# Sequence changes in a minibinder against YfiT

The target is YfiT, a bacterial metal-dependent hydrolase, shown here as a sequence that may be one domain of the protein.

Target sequence: MTHTERLRKIEAYGQAYDKLIAALPQFPREMWQYRAGPEGWTIHEIIVHIADSEANSYARCRRCIAEPGLTVMAYDETAWARKLNYHAQSPEAALELFKQLRAASYHLIKTLPETAWANTIAHPENGVMTLDDWLDVYARHAPDHIAQMQEVYAAWHAQQV

Starting binder, 63 residues: MPFRHLGRRVYNVALVTYGYDPLREYLRELRREYDAAAADGSLSPEDLAALRAEVKEVFKALV

Modelled complex:
Amino acid sequence: MTHTERLRKIEAYGQAYDKLIAALPQFPREMWQYRAGPEGWTIHEIIVHIADSEANSYARCRRCIAEPGLTVMAYDETAWARKLNYHAQSPEAALELFKQLRAASYHLIKTLPETAWANTIAHPENGVMTLDDWLDVYARHAPDHIAQMQEVYAAWHAQQV
Amino acid sequence: MPFRHLGRRVYNVALVTYGYDPLREYLRELRREYDAAAADGSLSPEDLAALRAEVKEVFKALV
Repeated sequence: MTHTERLRKIEAYGQAYDKLIAALPQFPREMWQYRAGPEGWTIHEIIVHIADSEANSYARCRRCIAEPGLTVMAYDETAWARKLNYHAQSPEAALELFKQLRAASYHLIKTLPETAWANTIAHPENGVMTLDDWLDVYARHAPDHIAQMQEVYAAWHAQQV
Repeated sequence: MPFRHLGRRVYNVALVTYGYDPLREYLRELRREYDAAAADGSLSPEDLAALRAEVKEVFKALV
């Protein structure tokens, strides 16, 4: 990753909450629990997942910076959505949690020396990841979930005929 | 096998319809394939790198 490309991704990373909030009005609240397929996720579940995923990324980031070379935990997103009853959780509380966790990590990563970006962690499913790899994943995470929400909305809208 | 050599949009459509489980199984399959090829040298460096890149792309779709 070039220095210029990294700076672009850091700023995209820092803008994610504002972009998510700006996108949510596309999706009428009445359809937030609509499920396109029996195993697919609802917009409500995606919002709560974004917060829980950010909590996991928060820890992975800090381990990569402070304790490089260690294995981090994977987690089962489906088991979390089902066993933690995401539909009973507040989307508003999840959005606030995401905002705070993302802001803390954004301000931390803006201060890092160039050498820190080559630090690694090992992920059981993905393998060895640099801090640059971590940034590449999480700079796209909220935009990718907004696109997923748009597909859920499109499926719901098609059924309104 | 649910997905092979697929683009990001296909992963997103699959997530809407089938959820995370089929895509995670695809990631596990790709990782087994990558680990085996890396260990036995059965792929060229170029093909091994392409397989590693697919693992990374599927992982990004799962998080």

Everything said here about structure and binding comes from computed predictions, not from measurement.

## Step 1: Arg8Trp and Arg24Glu

The starting design is the first reference. Its Arg8, in helix 1, forms a salt bridge with the target's Asp144, and its Arg24, in helix 2, forms salt bridges with the target's Glu77 and Glu125. One replacement makes residue 8 a large aromatic, and the other reverses the charge at residue 24. Toward the target, the double variant is predicted to be much the weaker binder, and the reference stays unchanged. The model gives no reliable placement for the variant, so its new contacts cannot be read. A likely factor is that Glu24 would bring negative charge to an acidic patch.

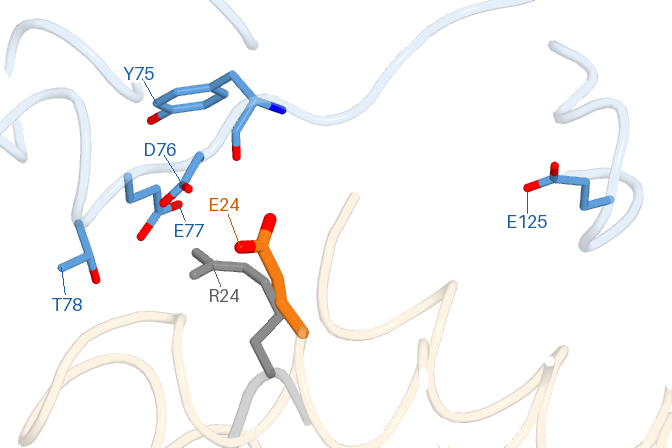
Close-up of Arg24Glu, with the old side chain in gray, the new one in orange and target residues, including Asp76, Glu77 and Glu125, in blue. These views use one predicted model apiece and draw its polar contacts as dashes; only those that persist from model to model count as bonds in the text.

## Step 2: Thr17Arg and Tyr20Arg

Thr17, at the end of helix 1, lies loosely against the target's Gly37 to Gly40. Tyr20, in helix 2, rests on the target's Trp41 and Glu77. Both become arginine. Per the model, binding after this pair of replacements moves upward relative to the reference, and both are carried forward. Arg17 still makes only light contact, with Gly37 and Pro38, while Arg20 keeps Trp41. Elsewhere, the binder's Arg9 now reaches the target's Glu151, and its Asp21 no longer sits close to the target's Asp76. The added positive charge probably suits this acidic surface, though the two arginines are not tested apart.

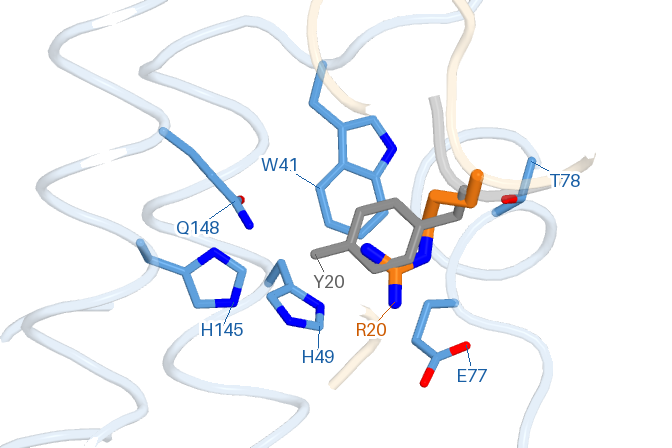
Close-up of Tyr20Arg beside the target's Trp41, Glu77 and Thr78.

## Step 3: Leu6Ala and Leu27Ile

Leu6 lies in a loop and has no lasting contact with the target. Leu27, in helix 2, grazes the target's Glu125. The likely effect of the paired replacements is that binding gets stronger, so both enter the reference. Ala6 remains without contact, and Ile27 sits more firmly against Glu125. The binder's Val55 also gains contact with the target's Asn126, and its Arg8 moves away from the target's Arg140. These are small shifts, and they do not clearly explain the predicted gain.

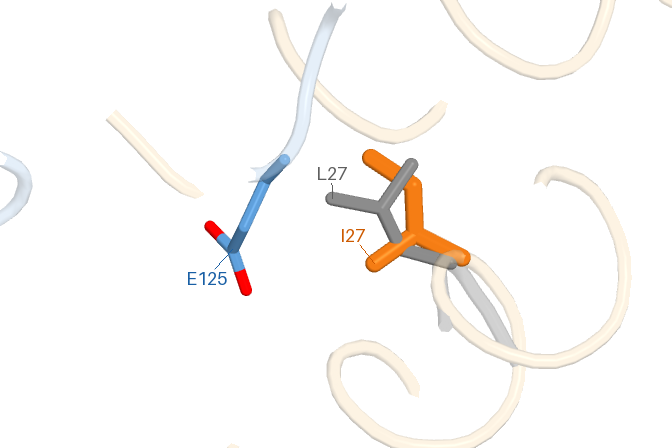
Close-up of Leu27Ile beside the target's Glu125.

## Step 4: Val16Tyr and Arg24Leu

Val16, in helix 1, lies against the target's Glu151 and Val152. Arg24 again pairs with the target's Glu77 and Glu125. Tyrosine replaces the first and leucine the second. Toward the target, this variant is predicted to be far weaker than the reference, which is kept. Its pose is too uncertain for contacts to be described. Leu24 has no charge to offer the two glutamates, which may account for part of the loss, but the effect of Tyr16 cannot be separated from it.

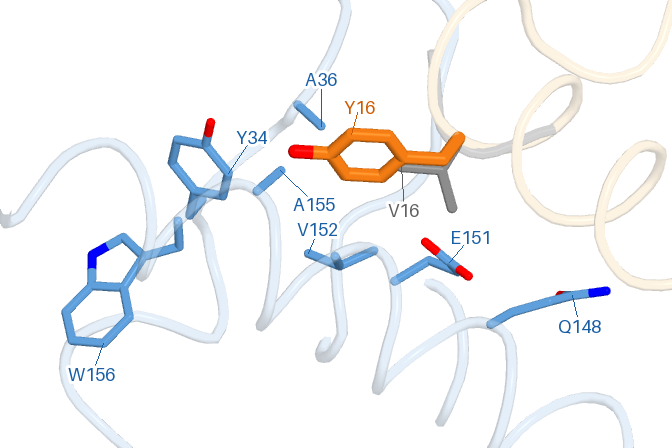
Close-up of Val16Tyr, with the variant laid onto the earlier design's pose, near the target's Ala36, Gln148, Glu151 and Val152.

## Step 5: Arg8Lys, Asn12Gln and Arg24Lys

Here Arg8 touches and pairs with the target's Asp144, Asn12 in helix 1 touches the target's Gln148, and Arg24 pairs with Glu77 and Glu125. Per the model, binding after the three replacements moves neither up nor down, and the reference stands. Lys8 and Lys24 keep the salt bridges, although Lys8 also comes near the target's Arg140. Gln12 stays on Gln148 and adds a hydrogen bond to the backbone of Asp144. The even result probably reflects the conserved positive charges.

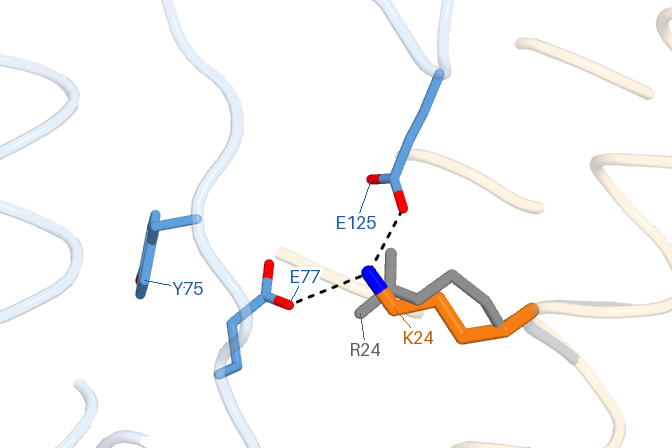
Close-up of Arg24Lys beside the target's Tyr75, Glu77 and Glu125.

## Step 6: Ile27Leu and Lys56Arg

Ile27 rests on the target's Glu125, and Lys56, in helix 3, forms a salt bridge with the target's Asp133. The likely effect of these replacements is that binding gets neither stronger nor weaker, so neither is adopted. Leu27 only grazes Glu125, and Arg56 keeps the bridge to Asp133. Both exchanges preserve the character of the side chain, nonpolar in one case and positive in the other, which plausibly explains the small effect.

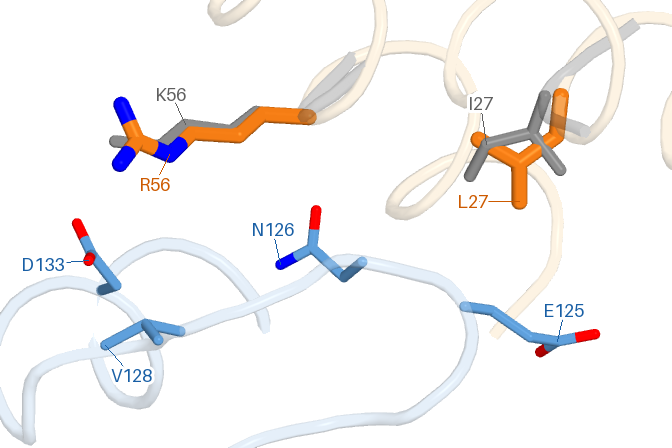
Close-up of Ile27Leu and Lys56Arg near the target's Glu125, Asn126 and Asp133.

## Step 7: Pro2Arg, Asn12Ile and Ile27Leu

Pro2, in a loop, has no lasting contact with the target, Asn12 touches the target's Gln148, and Ile27 rests on Glu125. Toward the target, the triple variant is predicted to be the stronger binder, and all three replacements are carried forward. Arg2 still touches nothing steadily, Ile12 covers both Ala147 and Gln148, and Leu27 loosens from Glu125. Arg24 now pairs with the target's Asp76. A nonpolar side chain beside Ala147 is a plausible source of the gain, but the step does not isolate it.

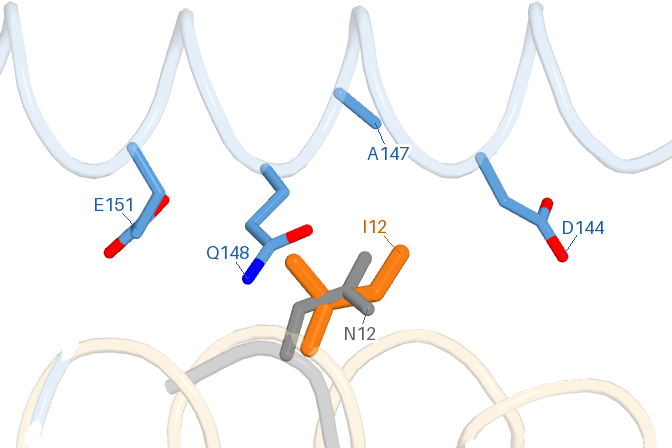
Close-up of Asn12Ile near the target's Asp144, Ala147, Gln148 and Glu151.

## Step 8: Val13Thr, Arg31Glu and Leu62Met

Val13, in helix 1, touches the target's Glu151. Arg31, in helix 2, hydrogen-bonds to the backbone of the target's Pro124 and Glu125 and lies against Glu125 and Asn126. Leu62, in helix 3, grazes Glu77. Per the model, binding after these replacements moves downward, and the reference is retained. Thr13 hydrogen-bonds to Glu151 and Met62 changes little, but Glu31 keeps only its contact with Glu125. Placing one acid against another is the likeliest problem, though the three changes are made together.

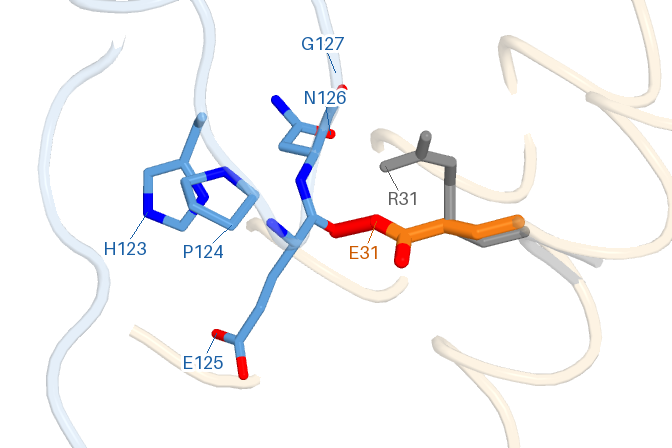
Close-up of Arg31Glu near the target's Pro124, Glu125 and Asn126.

## Step 9: Ile12Asn and Glu57Asp

Ile12 covers the target's Ala147 and Gln148, while Glu57, in helix 3, forms a salt bridge with the target's Arg140. The likely effect of the two replacements is that binding gets weaker, and the reference is kept. Asn12 makes only slight contact with Ala147 and Glu151, and the shorter Asp57 has no steady partner. The lost salt bridge and the reduced nonpolar contact both fit the prediction, and their shares are unknown.

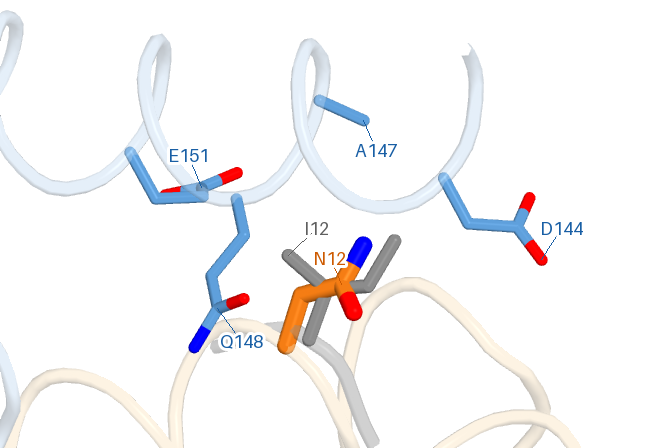
Close-up of Ile12Asn near the target's Asp144, Ala147, Gln148 and Glu151.

## Step 10: Asp21Asn, Arg24Lys and Lys56Arg

Asp21, in helix 2, has no lasting contact in the reference, Arg24 pairs with the target's Asp76, and Lys56 pairs with Asp133. Toward the target, the variant is predicted to be neither stronger nor weaker, and nothing is adopted. Asn21 remains free, Lys24 pairs with Glu125 instead of Asp76, and Arg56 makes only light contact with Asn126 and Asp133. Positions 24 and 56 both stay positive, which probably limits the change.

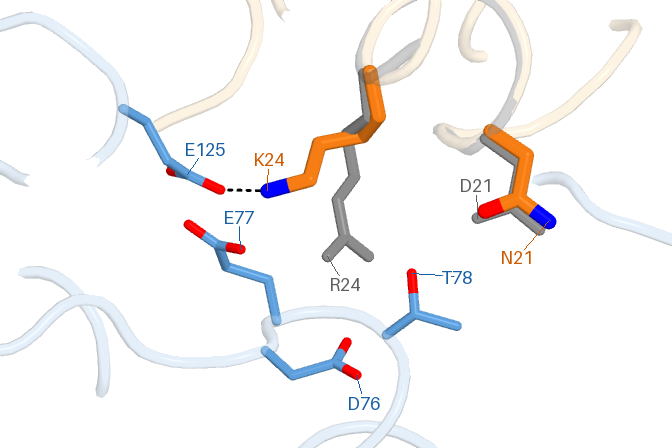
Close-up of Asp21Asn and Arg24Lys near the target's Asp76, Glu77, Thr78 and Glu125.

## Step 11: Arg20Val, Arg31Tyr and Lys60Phe

Arg20 lies on the target's Trp41, pairs with Glu77 and hydrogen-bonds to Thr78. Arg31 holds the backbone of Pro124 and Glu125. Lys60, in helix 3, pairs with the target's Asp136 and touches Val137 and Arg140. Per the model, binding after the three replacements moves sharply downward, and the reference remains. Val20 keeps only Trp41, whereas Tyr31 and Phe60 still have broad contact with the target. The likely cost is the loss of three positive charges from an acidic surface, since contact area largely survives at two of the positions.

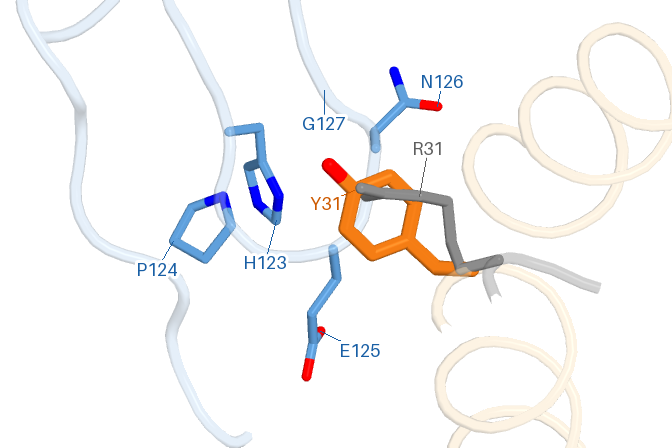
Close-up of Arg31Tyr near the target's Pro124, Glu125, Asn126 and Gly127.

## Step 12: Val16Asn and Gly19Met

Val16 now touches the target's Gln148, Glu151 and Val152, and Gly19, in a loop, brushes Glu39 and Gly40. The likely effect of the pair is that binding gets much weaker, and neither replacement is kept. Asn16 has no steady contact, and Met19 only brushes Glu39. The binder's Arg8 also loses its salt bridge with Asp144. Polar Asn16 is probably a poor substitute for a nonpolar contact, though Met19 may contribute.

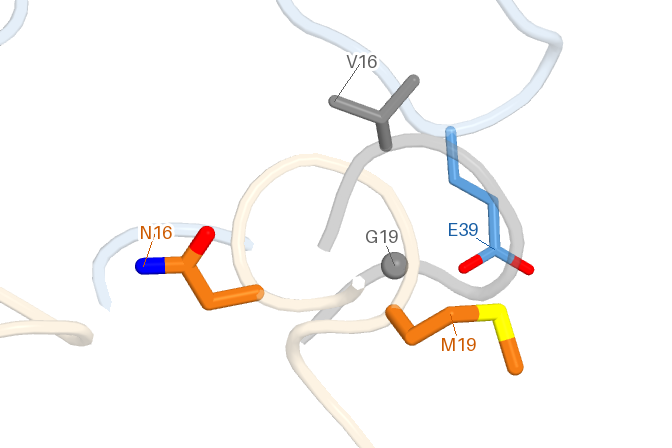
Close-up of Val16Asn and Gly19Met near the target's Glu39, with the old binder laid onto the new pose.

## Step 13: Val16Ile and Leu27Asn

Val16 has the same three partners as before, and Leu27 grazes the target's Glu125. Toward the target, the variant carrying both replacements is predicted to be the weaker binder, so the reference stays. Ile16 gives up Gln148 but gains Ala36 and a backbone-to-backbone hydrogen bond with Gly37, while Asn27 hydrogen-bonds to Asn126. Meanwhile, the binder's Arg52, in helix 3, loses its hydrogen bonds to Asn126, and Arg31 loses the one to the Pro124 backbone. Those losses may outweigh the local gains.

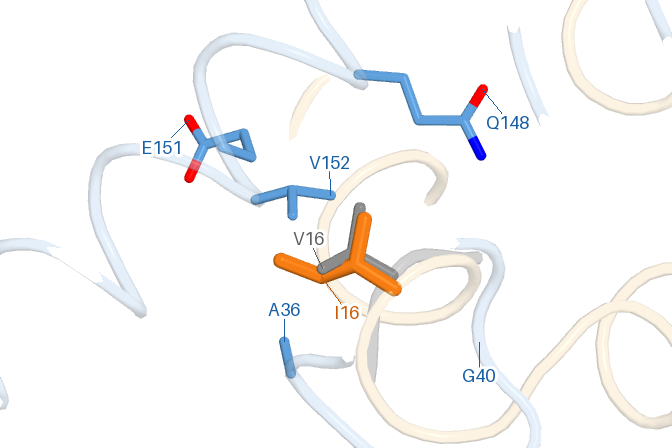
Close-up of Val16Ile near the target's Ala36, Gln148, Glu151 and Val152.

## Step 14: Arg8Asp and Phe59Tyr

Arg8 pairs with the target's Asp144 and lies near Arg140. Phe59, in helix 3, sits against His123, Asn126, Met129 and Val137. Per the model, binding after the two replacements moves downward, and the reference is unchanged. Asp8 pairs with Arg140 instead, and Tyr59 keeps all four neighbors and adds a hydrogen bond to His123. With residue 59 so little disturbed, the negative charge near Asp144 is the likelier cause, but this is not isolated.

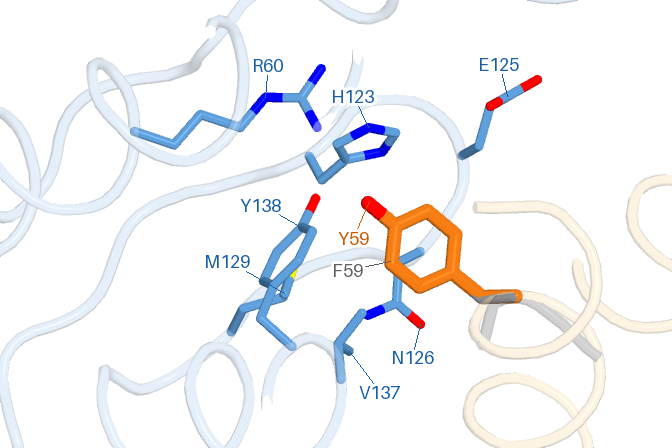
Close-up of Phe59Tyr near the target's His123, Asn126, Met129 and Val137.

## Step 15: Lys56Ile and Leu62Met

Lys56 pairs with the target's Asp133, and Leu62 grazes Glu77. The likely effect of replacing both is that binding gets weaker, and neither is carried forward. Ile56 only brushes Asn126, and Met62 touches Glu77 as lightly as leucine did. The missing partner for Asp133 is the plainest explanation.

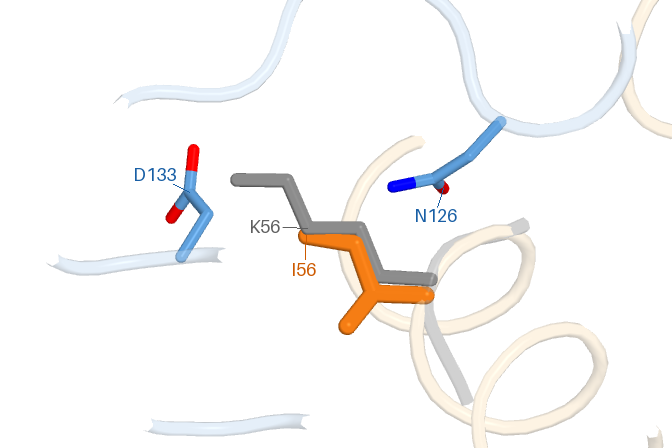
Close-up of Lys56Ile near the target's Asn126 and Asp133.

## Step 16: Ile12Trp, Phe59Tyr and Lys60Tyr

Ile12 covers the target's Ala147 and Gln148, Phe59 sits among His123, Asn126, Met129 and Val137, and Lys60 pairs with Asp136. Toward the target, the triple variant is predicted to be the weaker binder, and the reference holds. Trp12 spreads over Asp144, Ala147, Gln148 and Glu151, but Tyr59 keeps only Asn126, and Tyr60 has a hydrogen bond to Asp136 in place of the salt bridge. The losses at 59 and 60 probably outweigh the wider contact at 12.

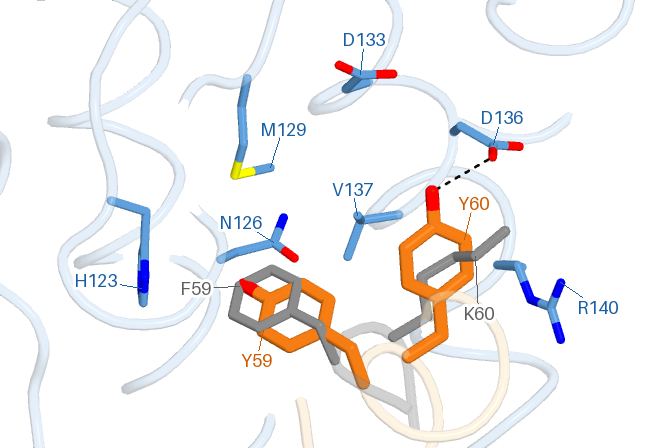
Close-up of Phe59Tyr and Lys60Tyr near the target's His123, Met129, Asp136 and Val137.

## Step 17: Arg24Met and Leu27Glu

Arg24 pairs with the target's Asp76, and Leu27 grazes Glu125. Per the model, binding after these replacements moves downward, and the reference stays as it is. Neither Met24 nor Glu27 has a steady partner, and Arg52 and Arg31 lose the same hydrogen bonds as in step 13. Removing a positive charge and adding a negative one probably suits this acidic region poorly.

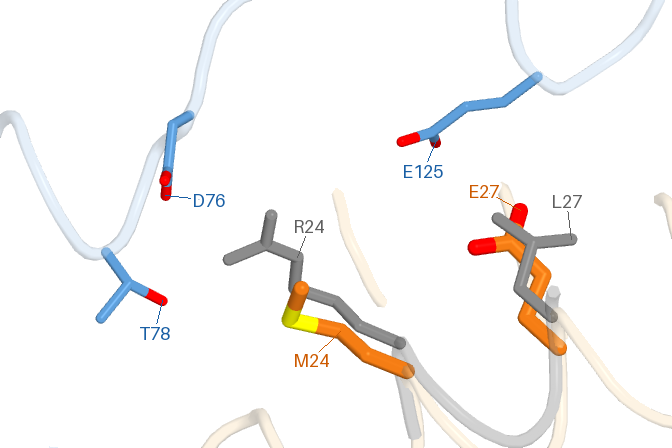
Close-up of Arg24Met and Leu27Glu near the target's Asp76, Thr78 and Glu125.

## The best design

The best design overall is the variant from step 7. It differs from the start by Pro2Arg, Leu6Ala, Asn12Ile, Thr17Arg and Tyr20Arg, with residue 27 back to leucine. It is predicted to bind far better than the starting design, and its modelled interface is confident.

Final design: MRFRHAGRRVYIVALVRYGRDPLREYLRELRREYDAAAADGSLSPEDLAALRAEVKEVFKALV

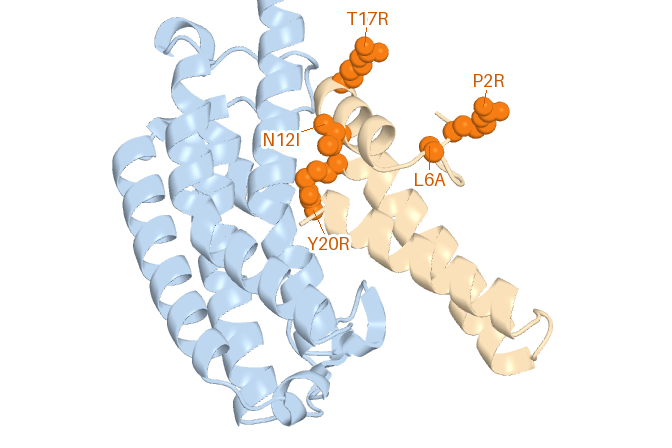
The whole final complex, with the target in pale blue, the binder in pale orange and the side chains that differ from the start as orange spheres.

## What this target wants from a binder

The predictions favor positive side chains against the target's acidic surface. Lysine does as well as arginine at positions 8 and 24, and arginine as well as lysine at 56. Uncharged or acidic replacements at these positions appear only in weaker variants, always alongside other changes. Arginine at 20 and 31 and lysine at 60 also look worth keeping, on the same limited evidence. The target's Arg140 is the exception: it favors an acid, and Glu57 appears to suit it better than the shorter aspartate.

Between the charges, the predictions favor nonpolar side chains. Valine is the best residue tried at 16, where tyrosine, asparagine and isoleucine all occur in weaker variants. Isoleucine looks best at 12, and phenylalanine at 59, although tyrosine there was never tested alone. Leucine and isoleucine at 27 are not clearly distinguished.

Arg52, which hydrogen-bonds to Asn126 and to the backbone of Asn126 and Val128, and Val63, whose backbone hydrogen-bonds to His141 and His145, are part of the final interface but were never replaced, so their importance is untested. The main things to avoid are acids facing Asp76, Glu125 or Asp144, and the assumption that wider contact can make up for a lost charge pair.